The starting design is a 75-residue minibinder that lays its first helix across several loops of its target, the probable chemoreceptor glutamine deamidase CheD from Verrucomicrobiota.

Target sequence: MPVPTQWVIAPPRKTVVVKVADAAASNDTGADLVTHSLGSCLGVTFYDPVAHVGGLLHVMLPDSSIDPARAHQNPCLFVDTGVVRLLQMFARVGGVAGRAVIKVAGGAQMLDEKGVFRIGERNVQALQRVLAAQSLRVSAWEVGGVISRTLRLNIATGEVTIQSPGQPPRRL

Starting binder: MEDEEKRKREREMRRLELKLIILQVELEVMIAEIEERKQNGDDDDDDDEEDTKKVEALFKLYKKLKDEYLKLRRR

Folding the sequences together gives this model.
Amino acid sequence: MPVPTQWVIAPPRKTVVVKVADAAASNDTGADLVTHSLGSCLGVTFYDPVAHVGGLLHVMLPDSSIDPARAHQNPCLFVDTGVVRLLQMFARVGGVAGRAVIKVAGGAQMLDEKGVFRIGERNVQALQRVLAAQSLRVSAWEVGGVISRTLRLNIATGEVTIQSPGQPPRRL
Amino acid sequence: MEDEEKRKREREMRRLELKLIILQVELEVMIAEIEERKQNGDDDDDDDEEDTKKVEALFKLYKKLKDEYLKLRRR
Repeated sequence: MPVPTQWVIAPPRKTVVVKVADAAASNDTGADLVTHSLGSCLGVTFYDPVAHVGGLLHVMLPDSSIDPARAHQNPCLFVDTGVVRLLQMFARVGGVAGRAVIKVAGGAQMLDEKGVFRIGERNVQALQRVLAAQSLRVSAWEVGGVISRTLRLNIATGEVTIQSPGQPPRRL
Repeated sequence: MEDEEKRKREREMRRLELKLIILQVELEVMIAEIEERKQNGDDDDDDDEEDTKKVEALFKLYKKLKDEYLKLRRR
């Protein structure tokens, strides 16, 4: 006898928060990966829809040559070393990069109105180069602008949502 | 002119640039977190006042270091 769906109380979904200059990968279909406060930083999601494996990188700076010692200590600080680190984590939990749907948010210009450092633009350009070298392609971008973003990946479905101040959540 | 002086200036500019980029990201995060709390209606006036003072202090430091960096870049 099937139980009506309104009687089944599913366990609450688990939220894994990825902080600045950090990454996570998961095969737990009960989890979301979330990163907040994407200004000039990029949030990069990987999702393998066959394996139901997701990854999320919150990366800060475009190129490890800026500070190689810091890149060694934390690869997720820089796009080039951070993407490699995310790919390793993704594979470790069963993800296949060639199947990955890749989506990107961030790269805003919140505090650099005169373009002194242009970190957001440089991060986007660096990510395009690094992914192209891996024969990987981004399926969707929401980058630039002047406001912050929160980026969420649902491991069960692969759905990526973005939320900014004063706006409802939207699908990427 | 002396190559040592040029190398010293370049090292200082790189040091300041790294500090400034990190401070910019920290400020972006703090501003976004304050705005998110206002959106969710979780209004804790004590937390907001403390966070605002911290943002102001970091922004003053950011501006000071940015001015120093721009002076070095012009030389």

Along that helix, the binder's Leu20, Ile21, Ile22, Val25 and Leu27 meet a nonpolar surface that includes the target's Met60, Leu111, Phe117 and Ile119. The binder's Glu17 forms a salt bridge with target Arg122, and its Glu28 hydrogen-bonds to target Ser40. The second helix adds contacts through Lys66 and Tyr69.

All structures and outcomes here are computed, and none has been checked at the bench. Each variant is compared with the parent sequence, meaning the best design up to that point.

What happens with valine in place of Gln24, which rests against the target's Leu111? Predicted binding is about the same, and the parent sequence stays. The valine touches target Ile119 instead, while binder Lys66 loses contact with target Val116, so gains and losses may cancel.

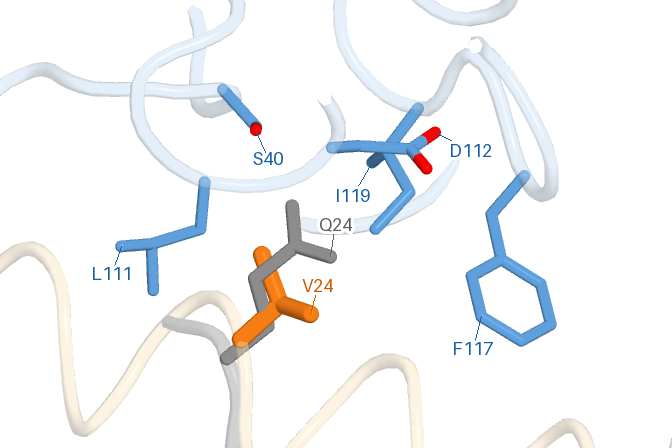
Valine in place of Gln24, with the old side chain gray, the new one orange, and target Ser40, Leu111, Asp112, Phe117 and Ile119 blue. The close-ups each come from a single predicted structure, whose polar contacts are dashed; the text counts only contacts that most of the models share.

The binder's Gln39 lies against target Pro165 and hydrogen-bonds to the backbone of neighboring Gly166. How does isoleucine fare in its place? The swap is predicted to be harmless, but brings no gain and is not kept. Isoleucine retains the proline contact without the hydrogen bond, suggesting that this bond contributes little.

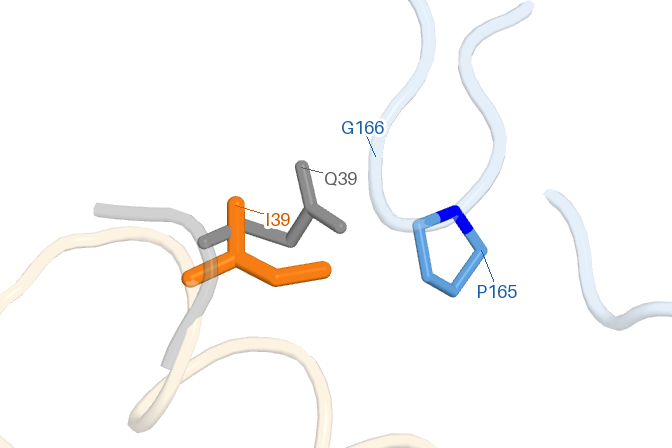
Isoleucine in place of Gln39, beside target Pro165 and Gly166.

What about tyrosine in place of Glu28, together with tryptophan in place of Lys66? The glutamate sits among the target's Gly39, Ser40, Met110 and Leu111, bonding to both the side chain and backbone of Ser40, while the lysine touches target Val116. The result is a large predicted loss, and the binder can no longer be placed reliably on the target. A bulky ring probably cannot reproduce the carboxylate's hydrogen bonds, although either swap could be responsible.

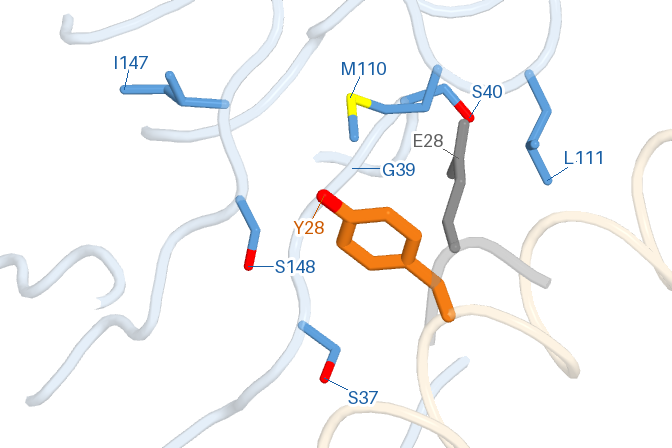
Tyrosine in place of Glu28, with target residues including Gly39, Ser40, Met110 and Leu111.

The binder's Leu27 leans on target Leu111. What comes of valine in its place, along with histidine in place of Gln39, the neighbor of target Pro165 and Gly166? Predicted binding hardly moves, so the parent sequence stands. Valine still reaches Leu111, and histidine lies against both Pro165 and Gly166 without the hydrogen bond. Each seems an adequate substitute, at least in this pairing.

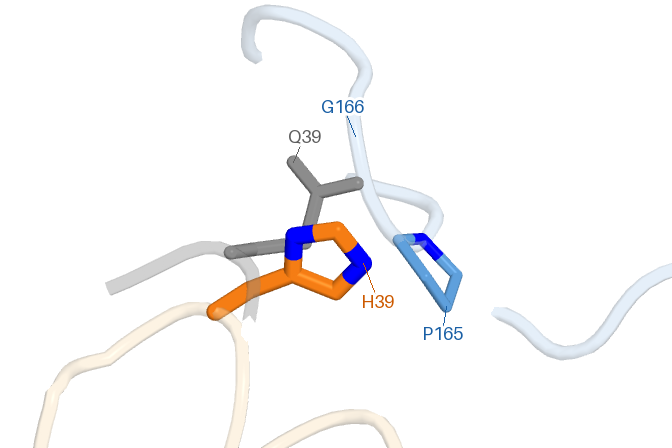
Histidine in place of Gln39, next to target Pro165 and Gly166.

How does the same contact with target Leu111 respond to phenylalanine in place of Leu27? This variant is a poorer predicted binder. The ring still touches Leu111, so the contacts alone do not explain the loss. A broad, flat side chain may fit here less well than leucine.

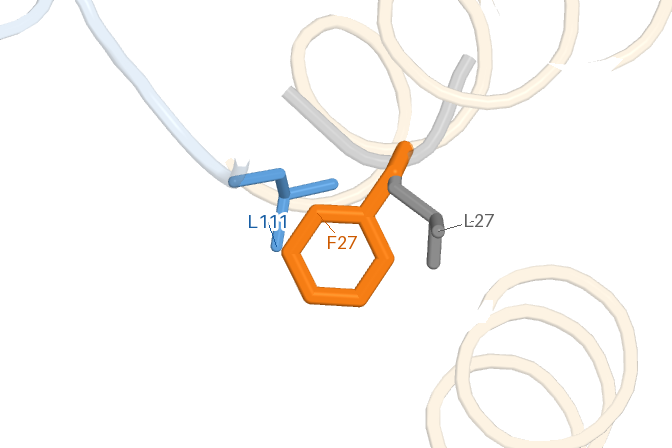
Phenylalanine in place of Leu27, with target Leu111.

Does threonine in place of Ile22, which sits against the target's Met60, make a difference? It is predicted to be neutral and is not carried forward. Threonine keeps the methionine contact, though binder Val25 no longer touches target Cys41. Threonine branches close to the backbone just as isoleucine does, which may preserve enough of the shape.

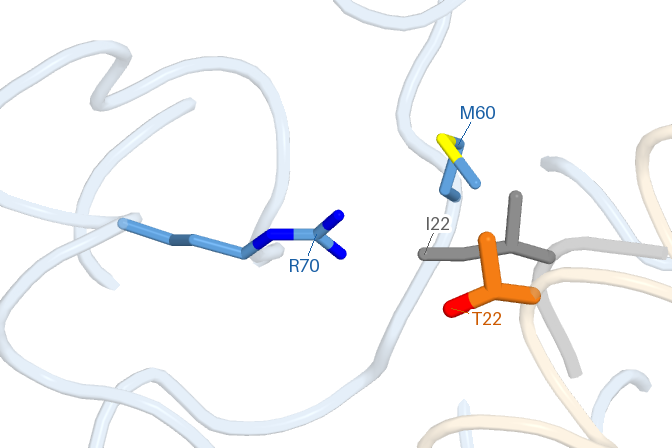
Threonine in place of Ile22, near target Met60 and Arg70.

The binder's Val25 nestles against target Cys41 and Met60, and its Glu35 touches target Pro165. What follows from phenylalanine in place of Val25 and leucine in place of Glu35? Predicted binding is far weaker, and no dependable arrangement of the complex emerges. The ring plausibly needs more room than valine's site offers, but its effect cannot be separated from the leucine's.

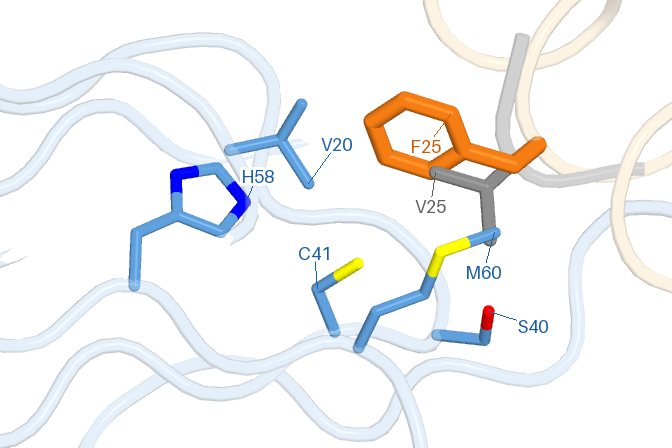
Phenylalanine in place of Val25, among target Val20, Ser40, Cys41, His58 and Met60.

What if the binder has isoleucine in place of Leu27 and lysine in place of Tyr62? The leucine contacts target Leu111, while the tyrosine, on the second helix, only grazes target Leu111 and Phe117. The pair is predicted to be harmful. Isoleucine keeps the Leu111 contact, and lysine hydrogen-bonds to that residue's backbone. Binder Gln24 gains a bond to the backbone of target Met110 and binder Val29 reaches target Val20, but the binder's Gln39 and Lys66 come away from target Pro165 and Val116. The added hydrogen bonds apparently do not make up for the altered fit.

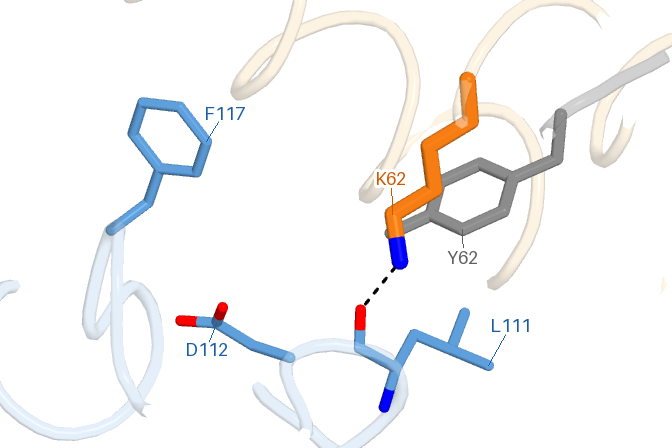
Lysine in place of Tyr62, with target Leu111, Asp112 and Phe117.

The binder's Leu27 and Tyr69 cover the target's Leu111 and Phe117, respectively. How does a variant do with glutamine in place of Leu27 and isoleucine in place of Tyr69? It is a much poorer predicted binder. Both new side chains keep the old partners, and binder Tyr62 gains a hydrogen bond to the Leu111 backbone, so the contacts offer no clear cause. A polar amide beside leucine, the loss of an aromatic neighbor for Phe117, or both may be costly.

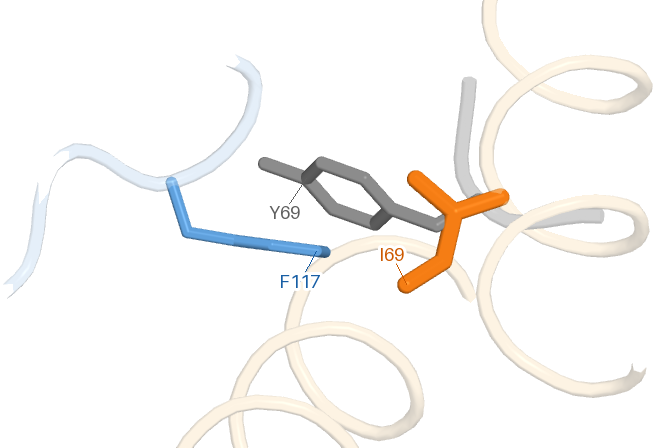
Isoleucine in place of Tyr69 beside target Phe117, with the old binder laid onto the new pose.

What is the effect of valine in place of Ile22, at target Met60, combined with phenylalanine in place of Leu27, at target Leu111? The predicted loss is large. Both positions keep their partners, but binder Glu28 loses touch with Leu111, and binder Gln39 no longer rests on target Pro165. Since phenylalanine alone costs less, shortening residue 22 seems to add to the harm in this setting, even though threonine is tolerated there by itself.

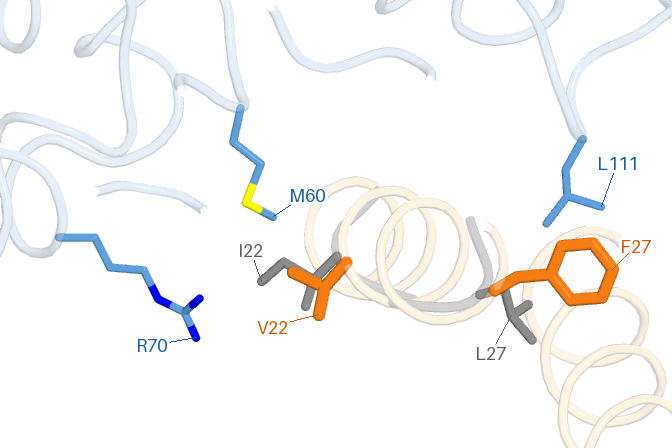
Valine in place of Ile22 and phenylalanine in place of Leu27, with target Met60, Arg70 and Leu111.

How about isoleucine in place of Gln24, which touches target Leu111, and alanine in place of Gln39, which meets target Pro165 and Gly166? This variant is a better predicted binder and becomes the parent sequence, with both swaps carried forward. Ile24 settles against target Phe117 and Ile119, Ala39 keeps only the proline contact, and binder Lys66 leaves target Val116. Isoleucine reaches a ring that valine at this position does not, so fuller nonpolar packing is a plausible reason, though neither swap is tested alone.

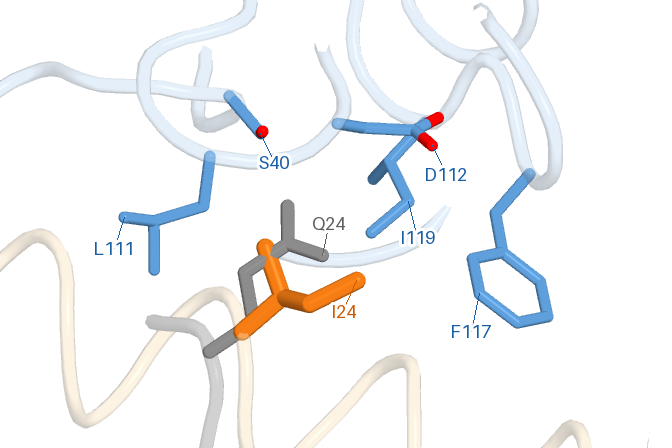
Isoleucine in place of Gln24, among target Ser40, Leu111, Asp112, Phe117 and Ile119.

In this parent sequence, Ile21 contacts the target's Leu61 and Ile119. What does methionine do in its place? Predicted binding is stronger, and the swap joins the parent sequence. Methionine keeps both partners and adds target Ile66 and Phe117, while binder Leu18 also reaches Ile66. The longer, unbranched side chain can probably bend into nonpolar space that isoleucine leaves unfilled.

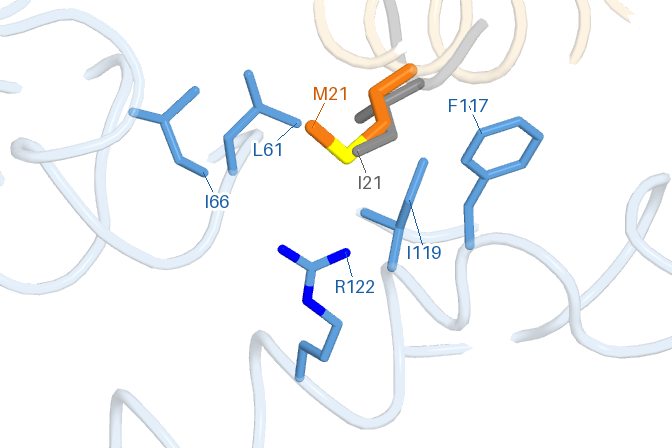
Methionine in place of Ile21, with target Leu61, Ile66, Phe117, Ile119 and Arg122.

Does anything change with tryptophan in place of Glu36, which hydrogen-bonds to the target's Thr150? There is no clear predicted gain or loss, and glutamate stays. Tryptophan gives up the bond and lies against target Gln163, Ser164 and Pro165, perhaps exchanging one modest interaction for another.

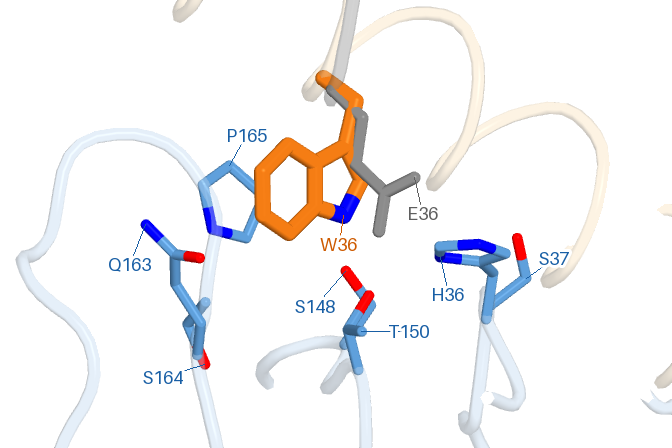
Tryptophan in place of Glu36, near target residues including Thr150, Gln163, Ser164 and Pro165.

And with serine in place of Glu36, the same partner of target Thr150? Predicted binding is again level with the parent sequence, which is retained. Serine makes only glancing contact with target Pro165. With both a large and a small replacement tolerated, this position and its hydrogen bond appear to matter little.

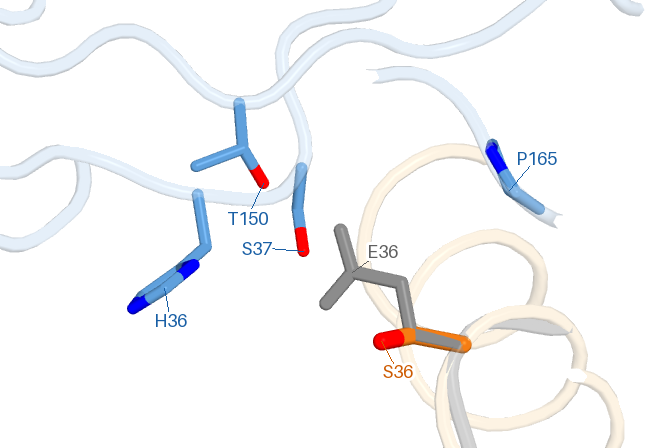
Serine in place of Glu36, with target His36, Ser37, Thr150 and Pro165.

The binder's Tyr62 now just brushes target Leu111. What does arginine bring in its place? The swap is predicted to be harmful and is dropped. Arginine only skims target Leu111 and Glu113, forming no salt bridge, while binder Phe59 gains a contact with Leu111. These contacts leave the loss unexplained. Tyrosine may help support the binder's own helices, which would also fit the loss in the variant carrying lysine here.

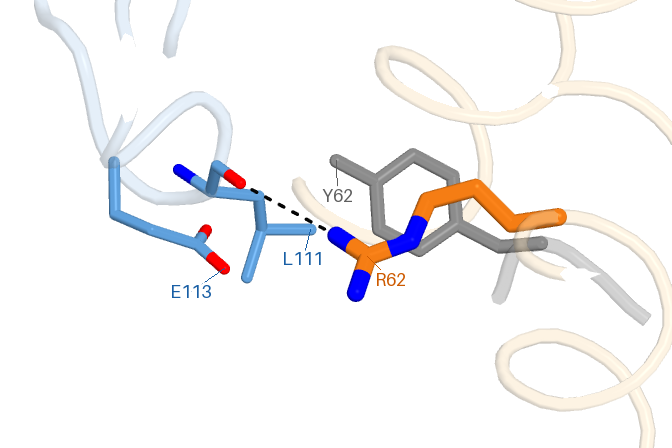
Arginine in place of Tyr62, near target Leu111 and Glu113.

What results from alanine in place of Val25, which fits against the target's Cys41 and Met60? Predicted binding is weaker, so valine remains. Alanine reaches only Met60. Binder Met21 trades target Ile66 for Pro62, and binder Ile22 loses its own contact with Met60. Alanine probably underfills a site that phenylalanine may overfill.

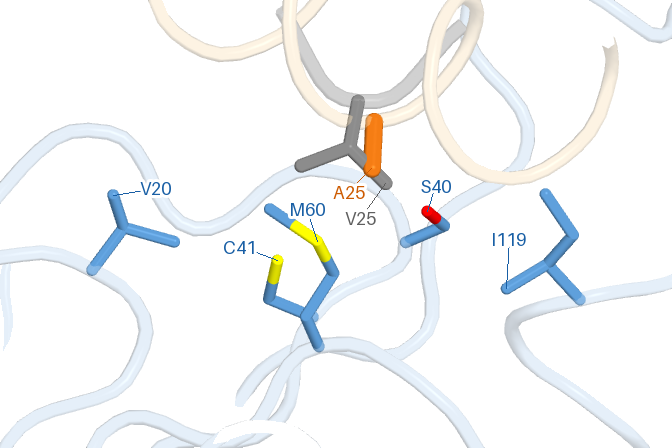
Alanine in place of Val25, among target Val20, Ser40, Cys41, Met60 and Ile119.

The best design overall has methionine in place of Ile21, isoleucine in place of Gln24 and alanine in place of Gln39. It is a far better predicted binder than the starting design, and its interface is modelled with confidence.

Final binder: MEDEEKRKREREMRRLELKLMILIVELEVMIAEIEERKANGDDDDDDDEEDTKKVEALFKLYKKLKDEYLKLRRR

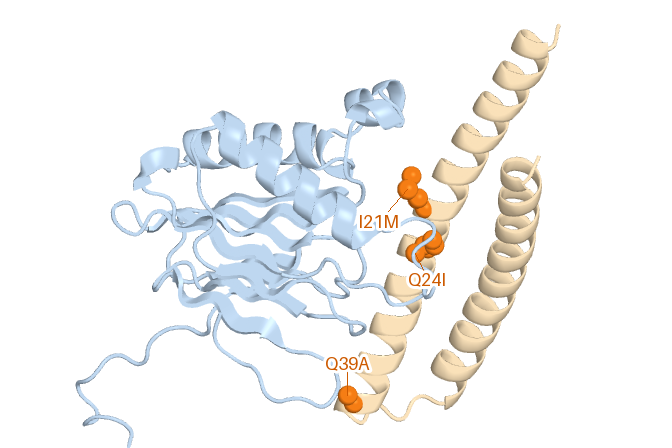
The whole final complex, with the target pale blue, the binder pale orange and the side chains that differ from the start as orange spheres.

For this target, the predictions favor a helix with well-fitted nonpolar side chains: flexible methionine at binder position 21 and isoleucine at 24 against target Phe117 and Ile119, compact valine at 25 against target Cys41 and Met60, and leucine, or perhaps valine, at 27 against target Leu111. They also favor keeping the binder's Glu28 bonded to target Ser40 and its tyrosines at 62 and 69, although the evidence for Glu28 and Tyr69 comes only from paired swaps. Binder positions 36 and 39 accept varied side chains and do not seem to need their hydrogen bonds. The choices to avoid are phenylalanine at 27, alanine at 25 and a positive charge at 62, and, less certainly, bulky rings at 25 or 28 and a polar side chain at 27.